Editing an antibody Fv against an ABM domain protein

The surface this antibody covered on its target, an ABM domain-containing protein from Alphaproteobacteria, was mostly helical, with a small contribution from strands and a loop. It mixed acidic and basic side chains with prolines, leucines and aromatic rings. All structures and outcomes here are computational predictions, and no effect on binding was measured experimentally.

Target sequence: MICRYAFFVGTVREGMDEAMRDYVMETMLPLWRRFDGAEQVRVLFGVEQDPDGDPIPLVLAISYQDEAAMNKALESPARYEAKELLPGFFERFLDGHLLHYVMEINSFEPDRS

Starting Fv: VH: EVQLVQSGAEVKKPGASVKVSCKASGYTFKYRVMHWVRQAPGQGLEWIGGIFIGIDIAVYRRKFQGRVTMTADTSTSTVYMELSSLRSEDTAVYYCARGGGFAPIGVWGQGTLVTVSS VL: DVQVTQSPSSLSASVGDRVTITCRSSQSIDDMDGDDFLSWYLHKPGKAPQLLIYEASKRASGVPDRFSGSGSGTDFTLTISSLQPEDFATYYCMQGVAVIYTFGQGTKVEIK

The predicted pose of the binder on its target:
């Protein structure tokens, strides 16, 4: 299992926090959920961070069975539809940029004994 | 099926304005960007601008800034392009266009002929 | 603004010929993911333009494999390996990221 993380790094434009979250959930998320071969889609909004860290108000995390499944998703129509919205997203909501990281997932249940 | 249906041909005098409509169907209108492209007689394709419908932000090529306005009506799934202070060189076929799923511009309207003549 | 120049402006060819059209942008093009953002279109009078190639080298759905694209950075090429009667048209490249798009001036492919 792998996860491709998209970190939206930057400062949310003044007064835009609620509008940004609404746009993400109502318009962008439906596109992200249509990525071919995705196992799970998670939208993470920043709640708290270290004071000296770069601000990250939004993270998109999409998991896949393997790299082949991820590559298939990145070639899907929904991925390109989502990409075409990004310039408007930054213009309206976020003074920042996008970083991607692909990571291996190792998941475990917590010890509850 | 995705369809973009544009308003009919227009004839205008120099100095007037024209407003072309583009009605979309077959997809979620507000999730997309709508572009406008024109072709003058004997000339190539020229991108005019695009509107991010869900957030109502338009970006225009510098050449058209100040003369063009793009708007959207989500209740009718219709985009409008208004071009003011018309000149004879604005005579062209005007297309609305949407991304084709794999490319930024891939689905086109039928075109609207705008003729500017004295 | 990015300038996009096609070469040649026109050409005459026969059915079966190999045709090569070049496209040069004034600045290197890529999208936020590092992909080349250049597309090729076919346009016939009275019809809407048709997408042929996206991301410099990927064929759009339903496009015959005689059409191929190549190149990166500032220099790109469309090749038609064996010209067919329906391929006589005007071809455009288009460059752009972040909504600002620029078409090349076009290349008219005429019957010889």
């Amino acid at each position: 299992m792998i996860c491709r993380y998209a970190f939206f790094v930057g400062t949310v434009r003044e007064g835009m926090d609620e509008a940004m979250r609404d746009y993400v959930m109502e318009t962008m998320l439906p596109l992200w959920r249509r990525f071919d071969g995705a196992e799970q889609v998670r939208v993470l909004f920043g709640v708290e961070q270290d004071p000296d860290g770069d601000p990250i108000p939004l993270v998109l995390a999409i998991s896949y069975q393997d790299e082949a499944a991820m590559n298939k998703a990145l070639e899907s129509p929904a991925r390109y539809e989502a990409k075409e919205l990004l310039p408007g997203f930054f213009e309206r909501f976020l003074d920042g940029h996008l970083l991607h990281y692909v990571m291996e997932i190792n998941s475990f249940e917590p010890d509850r004994s | 099926e995705v369809q973009l249906v544009q308003s009919g041909a227009e004839v205008k005098k120099p100095g007037a304005s024209v407003k072309v409509s583009c009605k979309a169907s077959g997809y979620t209108f507000k999730y997309r960007v709508m572009h406008w492209v024109r072709q003058a007689p004997g000339q190539g394709l020229e991108w005019i601008g695009g509107i991010f419908i869900g957030i109502d932000i338009a970006v225009y090529r510098r050449k058209f800034q100040g003369r063009v306005t793009m708007t959207a009506d989500t209740s009718t799934s219709t985009v409008y392009m208004e071009l003011s202070s018309l000149r004879s060189e604005d005579t062209a076929v005007y297309y609305c266009a949407r991304g084709g799923g794999f490319a930024p511009i891939g689905v086109w309207g039928q075109g609207t002929l705008v003729t500017v003549s004295s | 603004d990015v300038q996009v120049t096609q070469s040649p402006s026109s050409l005459s060819a026969s059915v079966g010929d190999r045709v090569t059209i070049t496209c040069r942008s004034s600045q290197s093009i890529d999208d936020m993911d590092g992909d080349d953002f250049l597309s090729w279109y076919l346009h016939k009078p009275g019809k809407a333009p048709q997408l042929l190639i996206y991301e410099a080298s990927k064929r759009a759905s339903g496009v015959p494999d005689r059409f191929s694209g190549s190149g990166s950075g500032t220099d790109f090429t469309l090749t038609i390996s064996s010209l067919q009667p329906e391929d006589f048209a005007t071809y455009y490249c288009m460059q752009g990221v972040a909504v600002i798009y620029t078409f090349g001036q076009g290349t008219k492919v005429e019957i010889k």

Numbering runs sequentially along each chain, not by an antibody scheme. Antibody residues carry a VH or VL label, and unlabelled residues belong to the target. Each variant was made from the incumbent, the best design up to that point, and compared with it.

1. VL D31E lengthened a CDR-L1 aspartate that formed a salt bridge with the target's Lys83. The variant was inferior to the starting design by the score. It could not be placed reliably on the target, so its contacts are unknown. Since the charge was unchanged, side-chain length may have mattered.

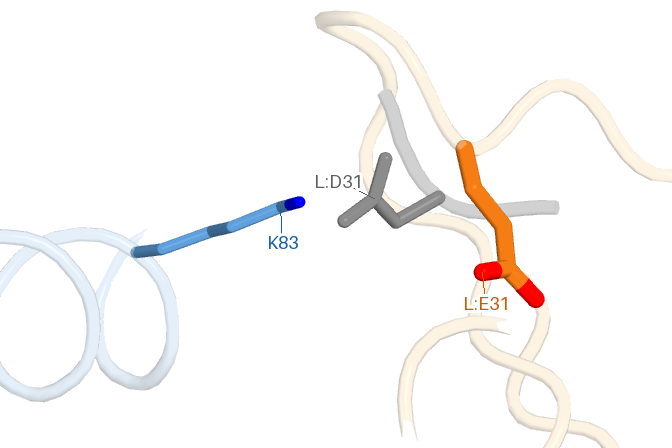
VL D31E beside Lys83, with the old side chain in gray, the new one in orange and the target in blue. Throughout, dashed lines are the polar contacts of just the one model drawn; some don't hold up in repeat predictions, and the text doesn't count them.

2. VH F52W/I55F enlarged two CDR-H2 residues. VH Phe52 had rested against Leu85, Pro87 and Gly88, and VH Ile55 against Tyr23, Gly88, Arg92 and Phe93. By the score, the pair was inferior. No dependable binding geometry emerged. The larger rings may have crowded the helix around Gly88, but neither edit can be blamed alone.

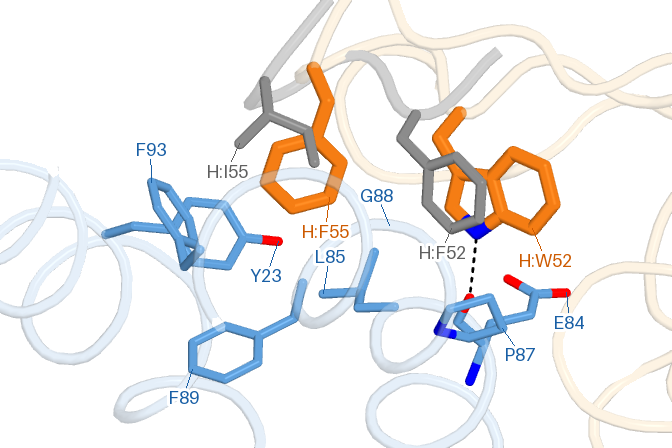
VH F52W/I55F with the target's Tyr23, Leu85, Pro87, Gly88 and Phe93.

3. VH I57E put an acid in place of a CDR-H2 isoleucine that lay against Glu91 and Arg92. It proved inferior by the score. The modelled complex was too uncertain to read, though repulsion from Glu91 and the loss of nonpolar contact are plausible causes.

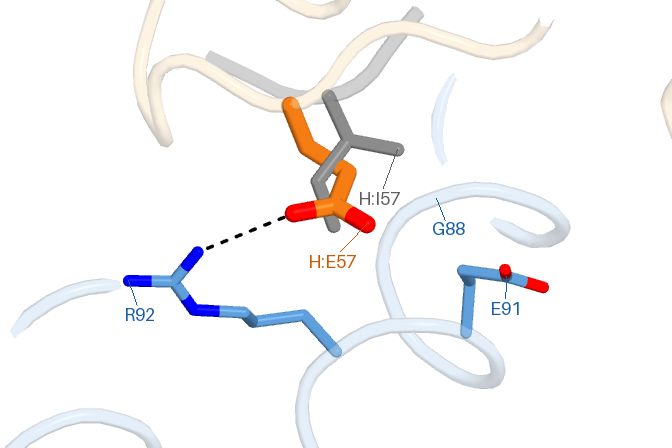
VH I57E near the target's Gly88, Glu91 and Arg92.

4. VL D31W exchanged the aspartate paired with Lys83 for a large, neutral ring. The result was inferior by the score, and its position on the target was unresolved. Tryptophan cannot form a salt bridge. Taken with the glutamate variant, this suggested a preference for a side chain both short and acidic.

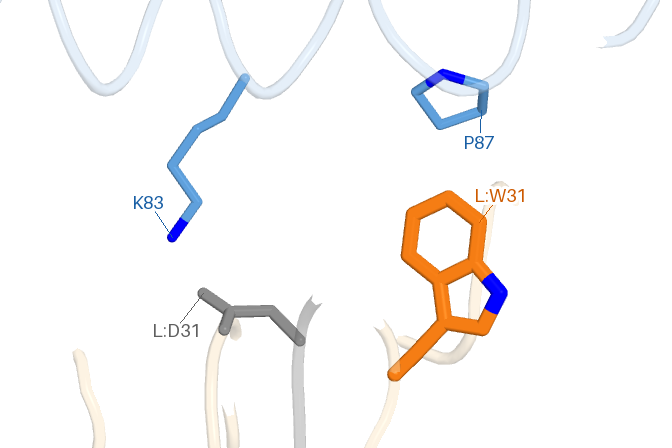
VL D31W laid onto the earlier design's pose, with the target's Lys83 and Pro87.

5. VH F52M replaced the ring lying over Leu85, Pro87 and Gly88 with a flexible, nonpolar chain. The score rated it inferior. There was no trustworthy structure to inspect, but a flat ring often fits well against proline and the backbone exposed at glycine, and methionine may have been a poor substitute for that shape.

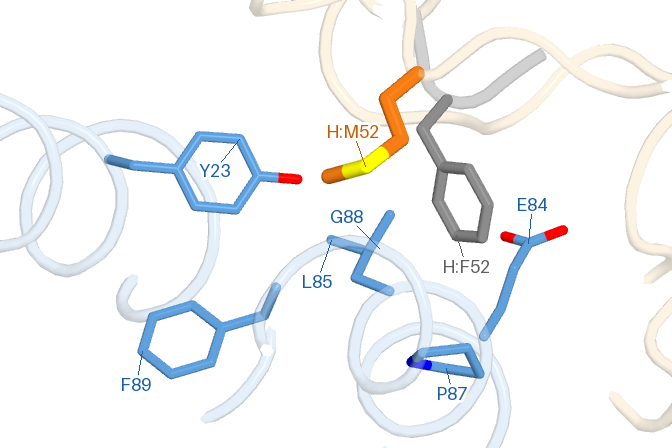
VH F52M among target residues including Leu85, Pro87 and Gly88.

6. VH Y31R/VL D33G altered both chains. In CDR-H1, VH Tyr31 had hydrogen-bonded to the backbone of Glu26 and touched Thr27, Pro30 and Leu31. In CDR-L1, VL Asp33 had formed salt bridges with Arg4, Arg79 and Lys83. This variant was inferior by the score. Its contacts could not be assigned, and losing the ring, the acid or both could have been responsible.

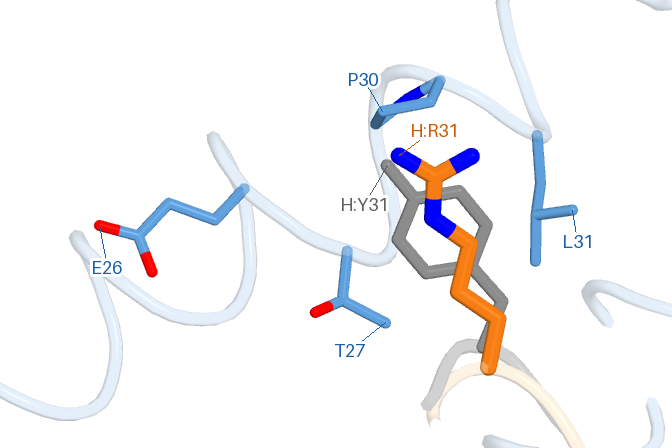
VH Y31R facing the target's Glu26, Thr27, Pro30 and Leu31.

7. VH Y31W put a larger aromatic where the tyrosine had met Glu26, Thr27, Pro30 and Leu31. It came out about level by the score, and the starting design remained the incumbent. The tryptophan touched only Thr27. Elsewhere, VL Phe37 reached Lys83 and VL Ala98 left Pro87. The tyrosine's hydrogen bond and wider contact were apparently either dispensable or offset by these shifts.

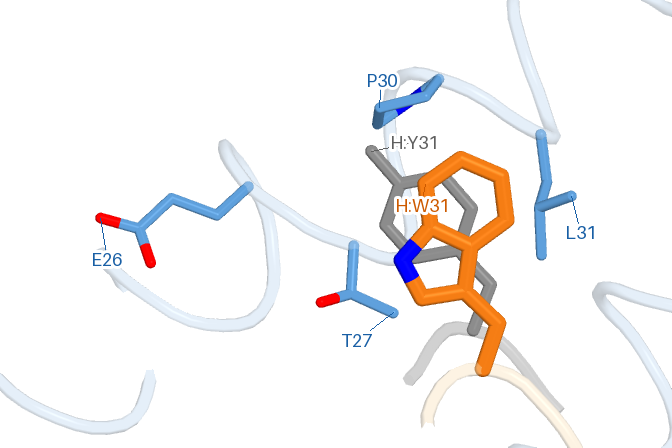
VH Y31W with the target's Glu26, Thr27, Pro30 and Leu31.

8. VL D33G, now on its own, removed the side chain that bridged to Arg4, Arg79 and Lys83. By the score it was inferior to the incumbent. Although the model settled on no reliable arrangement, the likely cost was taking a countercharge away from this basic cluster.

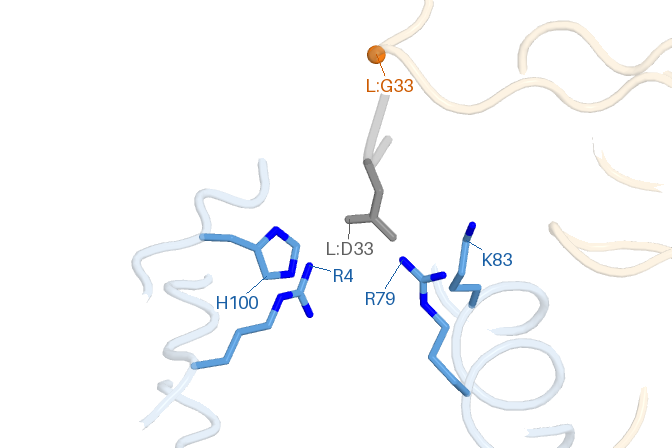
VL D33G laid onto the earlier design's pose, with the target's Arg4, Arg79, Lys83 and His100.

9. VL D33E added a methylene to the same acid facing Arg4, Arg79 and Lys83. The variant was superior by the score and became the incumbent. The glutamate kept a salt bridge only with Arg79, but it also lay against Lys83, Leu86 and His100. Nearby, VL Met32 gained contact with Phe90 and VL Glu55 paired with Lys83. Meanwhile VH Tyr31 lost its hydrogen bond to Glu26, and VL Ala98 lost touch with Pro87. The longer chain probably helped by adding packing while keeping a negative charge at the basic patch.

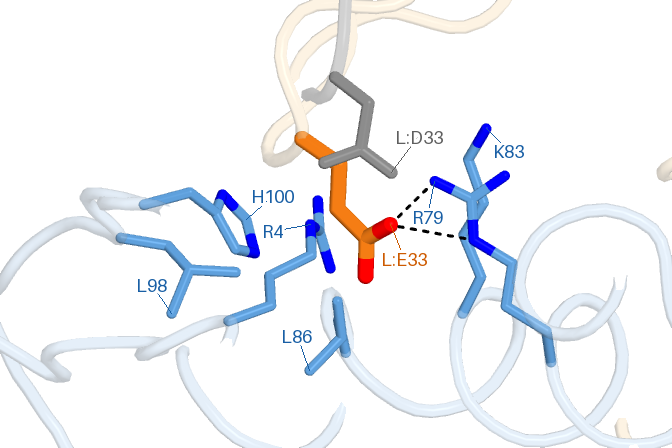
VL D33E among the target's Arg4, Arg79, Lys83, Leu86, Leu98 and His100.

10. VH I55L/I57Y changed two CDR-H2 isoleucines, the first touching Tyr23, Gly88, Arg92 and Phe93, and the second Glu91 and Arg92. The score judged the pair superior, and both edits were carried forward with VL D33E. Each new side chain kept the partners of the old one. Leucine's different branching may have fitted better, or the tyrosine ring may have covered more of the long Glu91 and Arg92 side chains. The two contributions could not be separated.

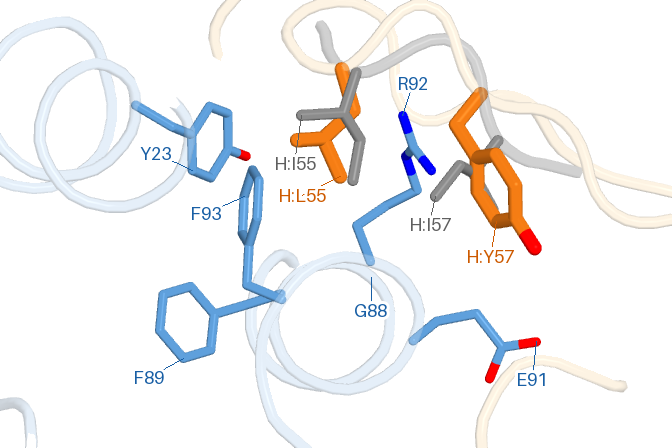
VH I55L/I57Y against the target's Tyr23, Gly88, Phe89, Glu91, Arg92 and Phe93.

11. VH K30T shortened and neutralized a CDR-H1 residue that only grazed Thr27. It was superior by the score and joined the incumbent. The threonine was similarly peripheral, and a backbone hydrogen bond from VH Val33 to Glu84 disappeared. The contacts do not explain this gain.

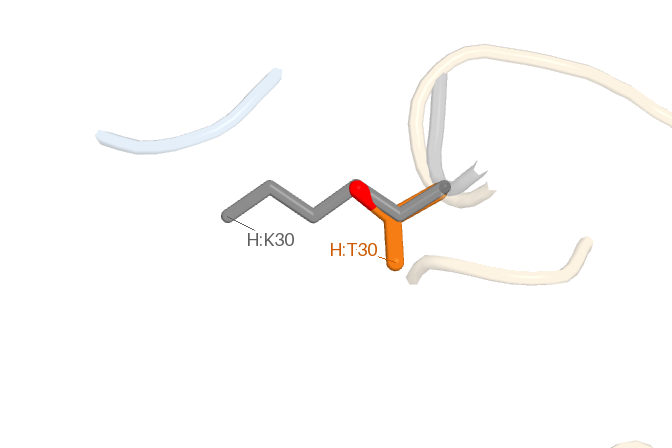
VH K30T, with no target residue close enough to be drawn.

12. VH F102G stripped CDR-H3 of a ring that sat against Ser76, Pro77 and Tyr80. The score was essentially unchanged, and the edit was not kept. Glycine scarcely reached Tyr80. VH Arg32 gained a salt bridge with Glu81 and VH Val33 recovered its bond to Glu84, while VH Leu55 lost contact with Arg92 and VL Glu55 lost a hydrogen bond to Tyr80. Either the ring contributed less than its contacts suggested, or the rearrangement made up for it.

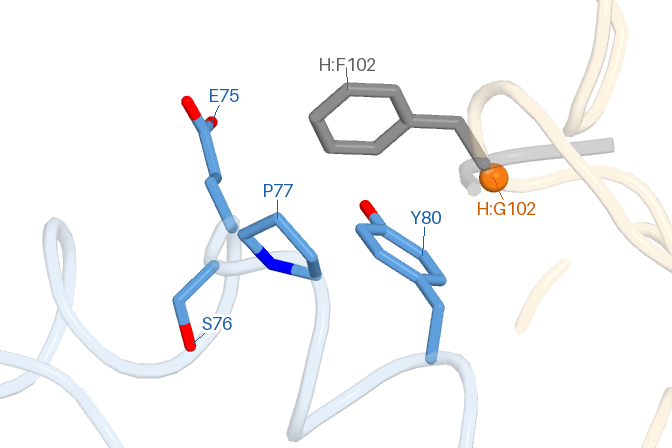
VH F102G beside the target's Glu75, Ser76, Pro77 and Tyr80.

13. VL V99P placed a proline in CDR-L3, where valine had contacted Pro87 and Glu91. Variant and incumbent were comparable by the score, so valine stayed. The proline touched only Glu91, but VL Ala98 picked up Pro87 and the VH Val33 backbone bonded to Glu84. The neighbouring alanine may have covered for the lost contact.

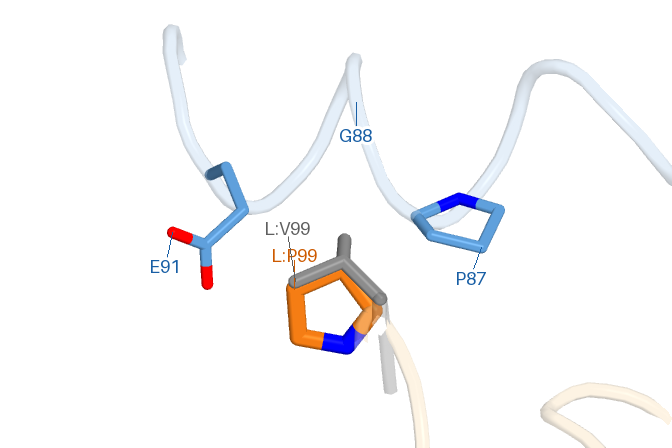
VL V99P near the target's Pro87, Gly88 and Glu91.

14. VH F102D swapped the ring on Ser76, Pro77 and Tyr80 for a short acid. This variant was far inferior by the score. Aspartate made only marginal contact with Tyr80. VL Glu55 lost its hydrogen bond to that residue, VL Val99 left Glu91, and VL Lys58 came close to the like-charged Arg79, although VH Arg32 gained a bridge to Glu81. Because glycine had been tolerated, the missing ring alone was an unlikely cause. More probably, a carboxylate was costly beside a proline and an aromatic ring.

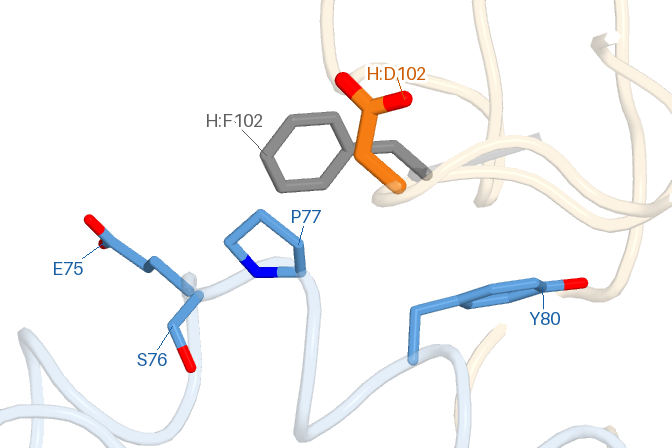
VH F102D with the target's Glu75, Ser76, Pro77 and Tyr80.

15. VH F102L/VL V99L introduced leucines in place of the phenylalanine on Ser76, Pro77 and Tyr80 and the valine on Pro87 and Glu91. Together they were inferior by the score. VH Leu102 reached only Pro77, VL Leu99 kept the valine's partners, and VH Arg32 bridged to Glu81. Both positions had tolerated another residue, so leucine's shape may have been awkward at one or both, but the contacts do not settle which.

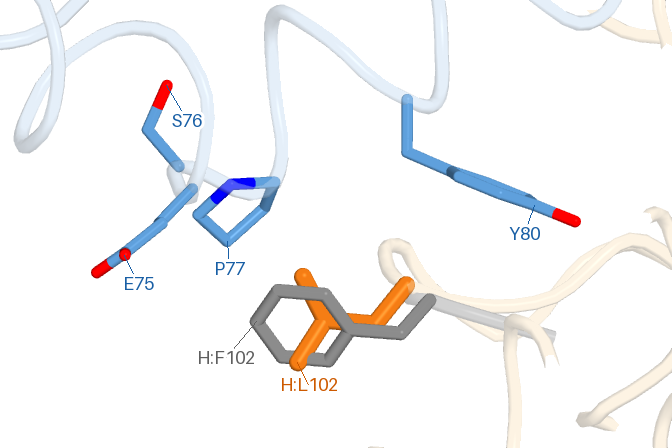
VH F102L alongside the target's Glu75, Ser76, Pro77 and Tyr80.

16. VH Y57F removed the hydroxyl from a tyrosine that, in the incumbent, hydrogen-bonded to Glu91 and lay along Glu91 and Arg92. By the score, phenylalanine was inferior. The ring kept its packing, but the hydrogen bond was gone, as was the contact between VL Val99 and Glu91. This pointed to a useful role for a hydrogen-bond donor near Glu91, consistent with the earlier result for an acid here.

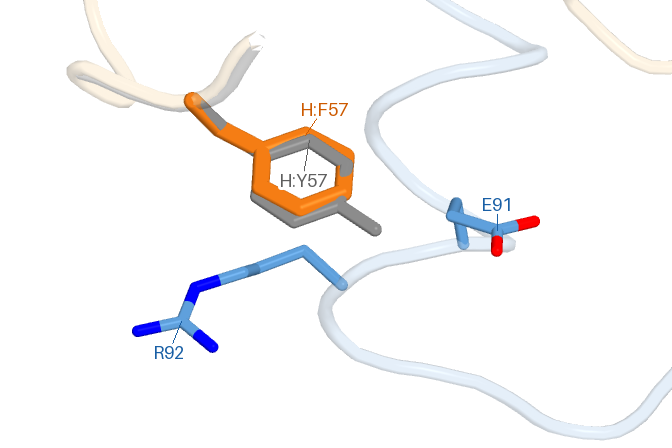
VH Y57F next to the target's Glu91 and Arg92.

17. VH L55Y set a phenol ring where leucine had sat among Tyr23, Gly88, Arg92 and Phe93. It was inferior by a wide margin in the score. Tyrosine retained those neighbours and added hydrogen bonds to the backbone of Gly88 and Phe89, and VH Arg32 gained its bridge to Glu81. However, VH Tyr57 lost its hydrogen bond to Glu91. The new ring may have been too bulky or polar for this site, at a cost that the added bonds did not repay.

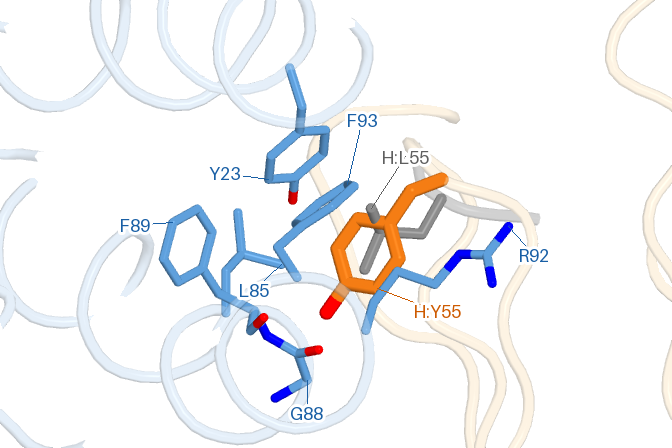
VH L55Y among the target's Tyr23, Leu85, Gly88, Phe89, Arg92 and Phe93.

The best design overall was variant 11, carrying VH K30T/I55L/I57Y and VL D33E. It was far superior to the start by the score, and its interface was predicted with confidence.

Final Fv: VH: EVQLVQSGAEVKKPGASVKVSCKASGYTFTYRVMHWVRQAPGQGLEWIGGIFIGLDYAVYRRKFQGRVTMTADTSTSTVYMELSSLRSEDTAVYYCARGGGFAPIGVWGQGTLVTVSS VL: DVQVTQSPSSLSASVGDRVTITCRSSQSIDDMEGDDFLSWYLHKPGKAPQLLIYEASKRASGVPDRFSGSGSGTDFTLTISSLQPEDFATYYCMQGVAVIYTFGQGTKVEIK

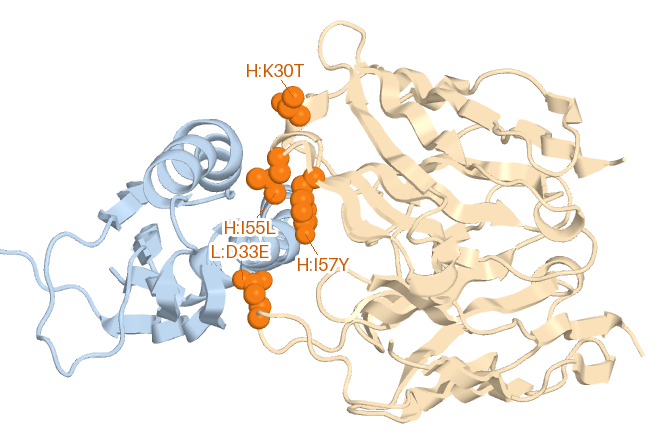
The whole final complex, with the target in pale blue, the antibody in pale orange and the side chains that differ from the start as orange spheres.

For this target, the predictions favored acids facing Arg79 and Lys83, supplied in the final model by VL Asp31, VL Glu33, VL Asp35 and VL Glu55. Length appeared to matter as well as charge. Aspartate was preferred at VL position 31 and glutamate at VL position 33, where it also reached Leu86 and hydrogen-bonded to His100.

Along the helical stretch from Leu85 to Phe93, the predictions favored closely fitted CDR-H2 side chains: phenylalanine at VH position 52, and an aliphatic leucine at VH position 55 together with a tyrosine at VH position 57 whose hydroxyl could reach Glu91. Threonine was preferred to lysine at VH position 30, for reasons that remained unclear. There was some latitude elsewhere, with tryptophan tolerated at VH position 31, glycine at VH position 102 and proline at VL position 99.

The changes to avoid, by these predictions, were removing the acid at VL position 31 or 33, trading the ring at VH position 52 for methionine, and placing an acid or a plain phenyl ring at VH position 57. The largest predicted penalties came from aspartate at VH position 102 and tyrosine at VH position 55.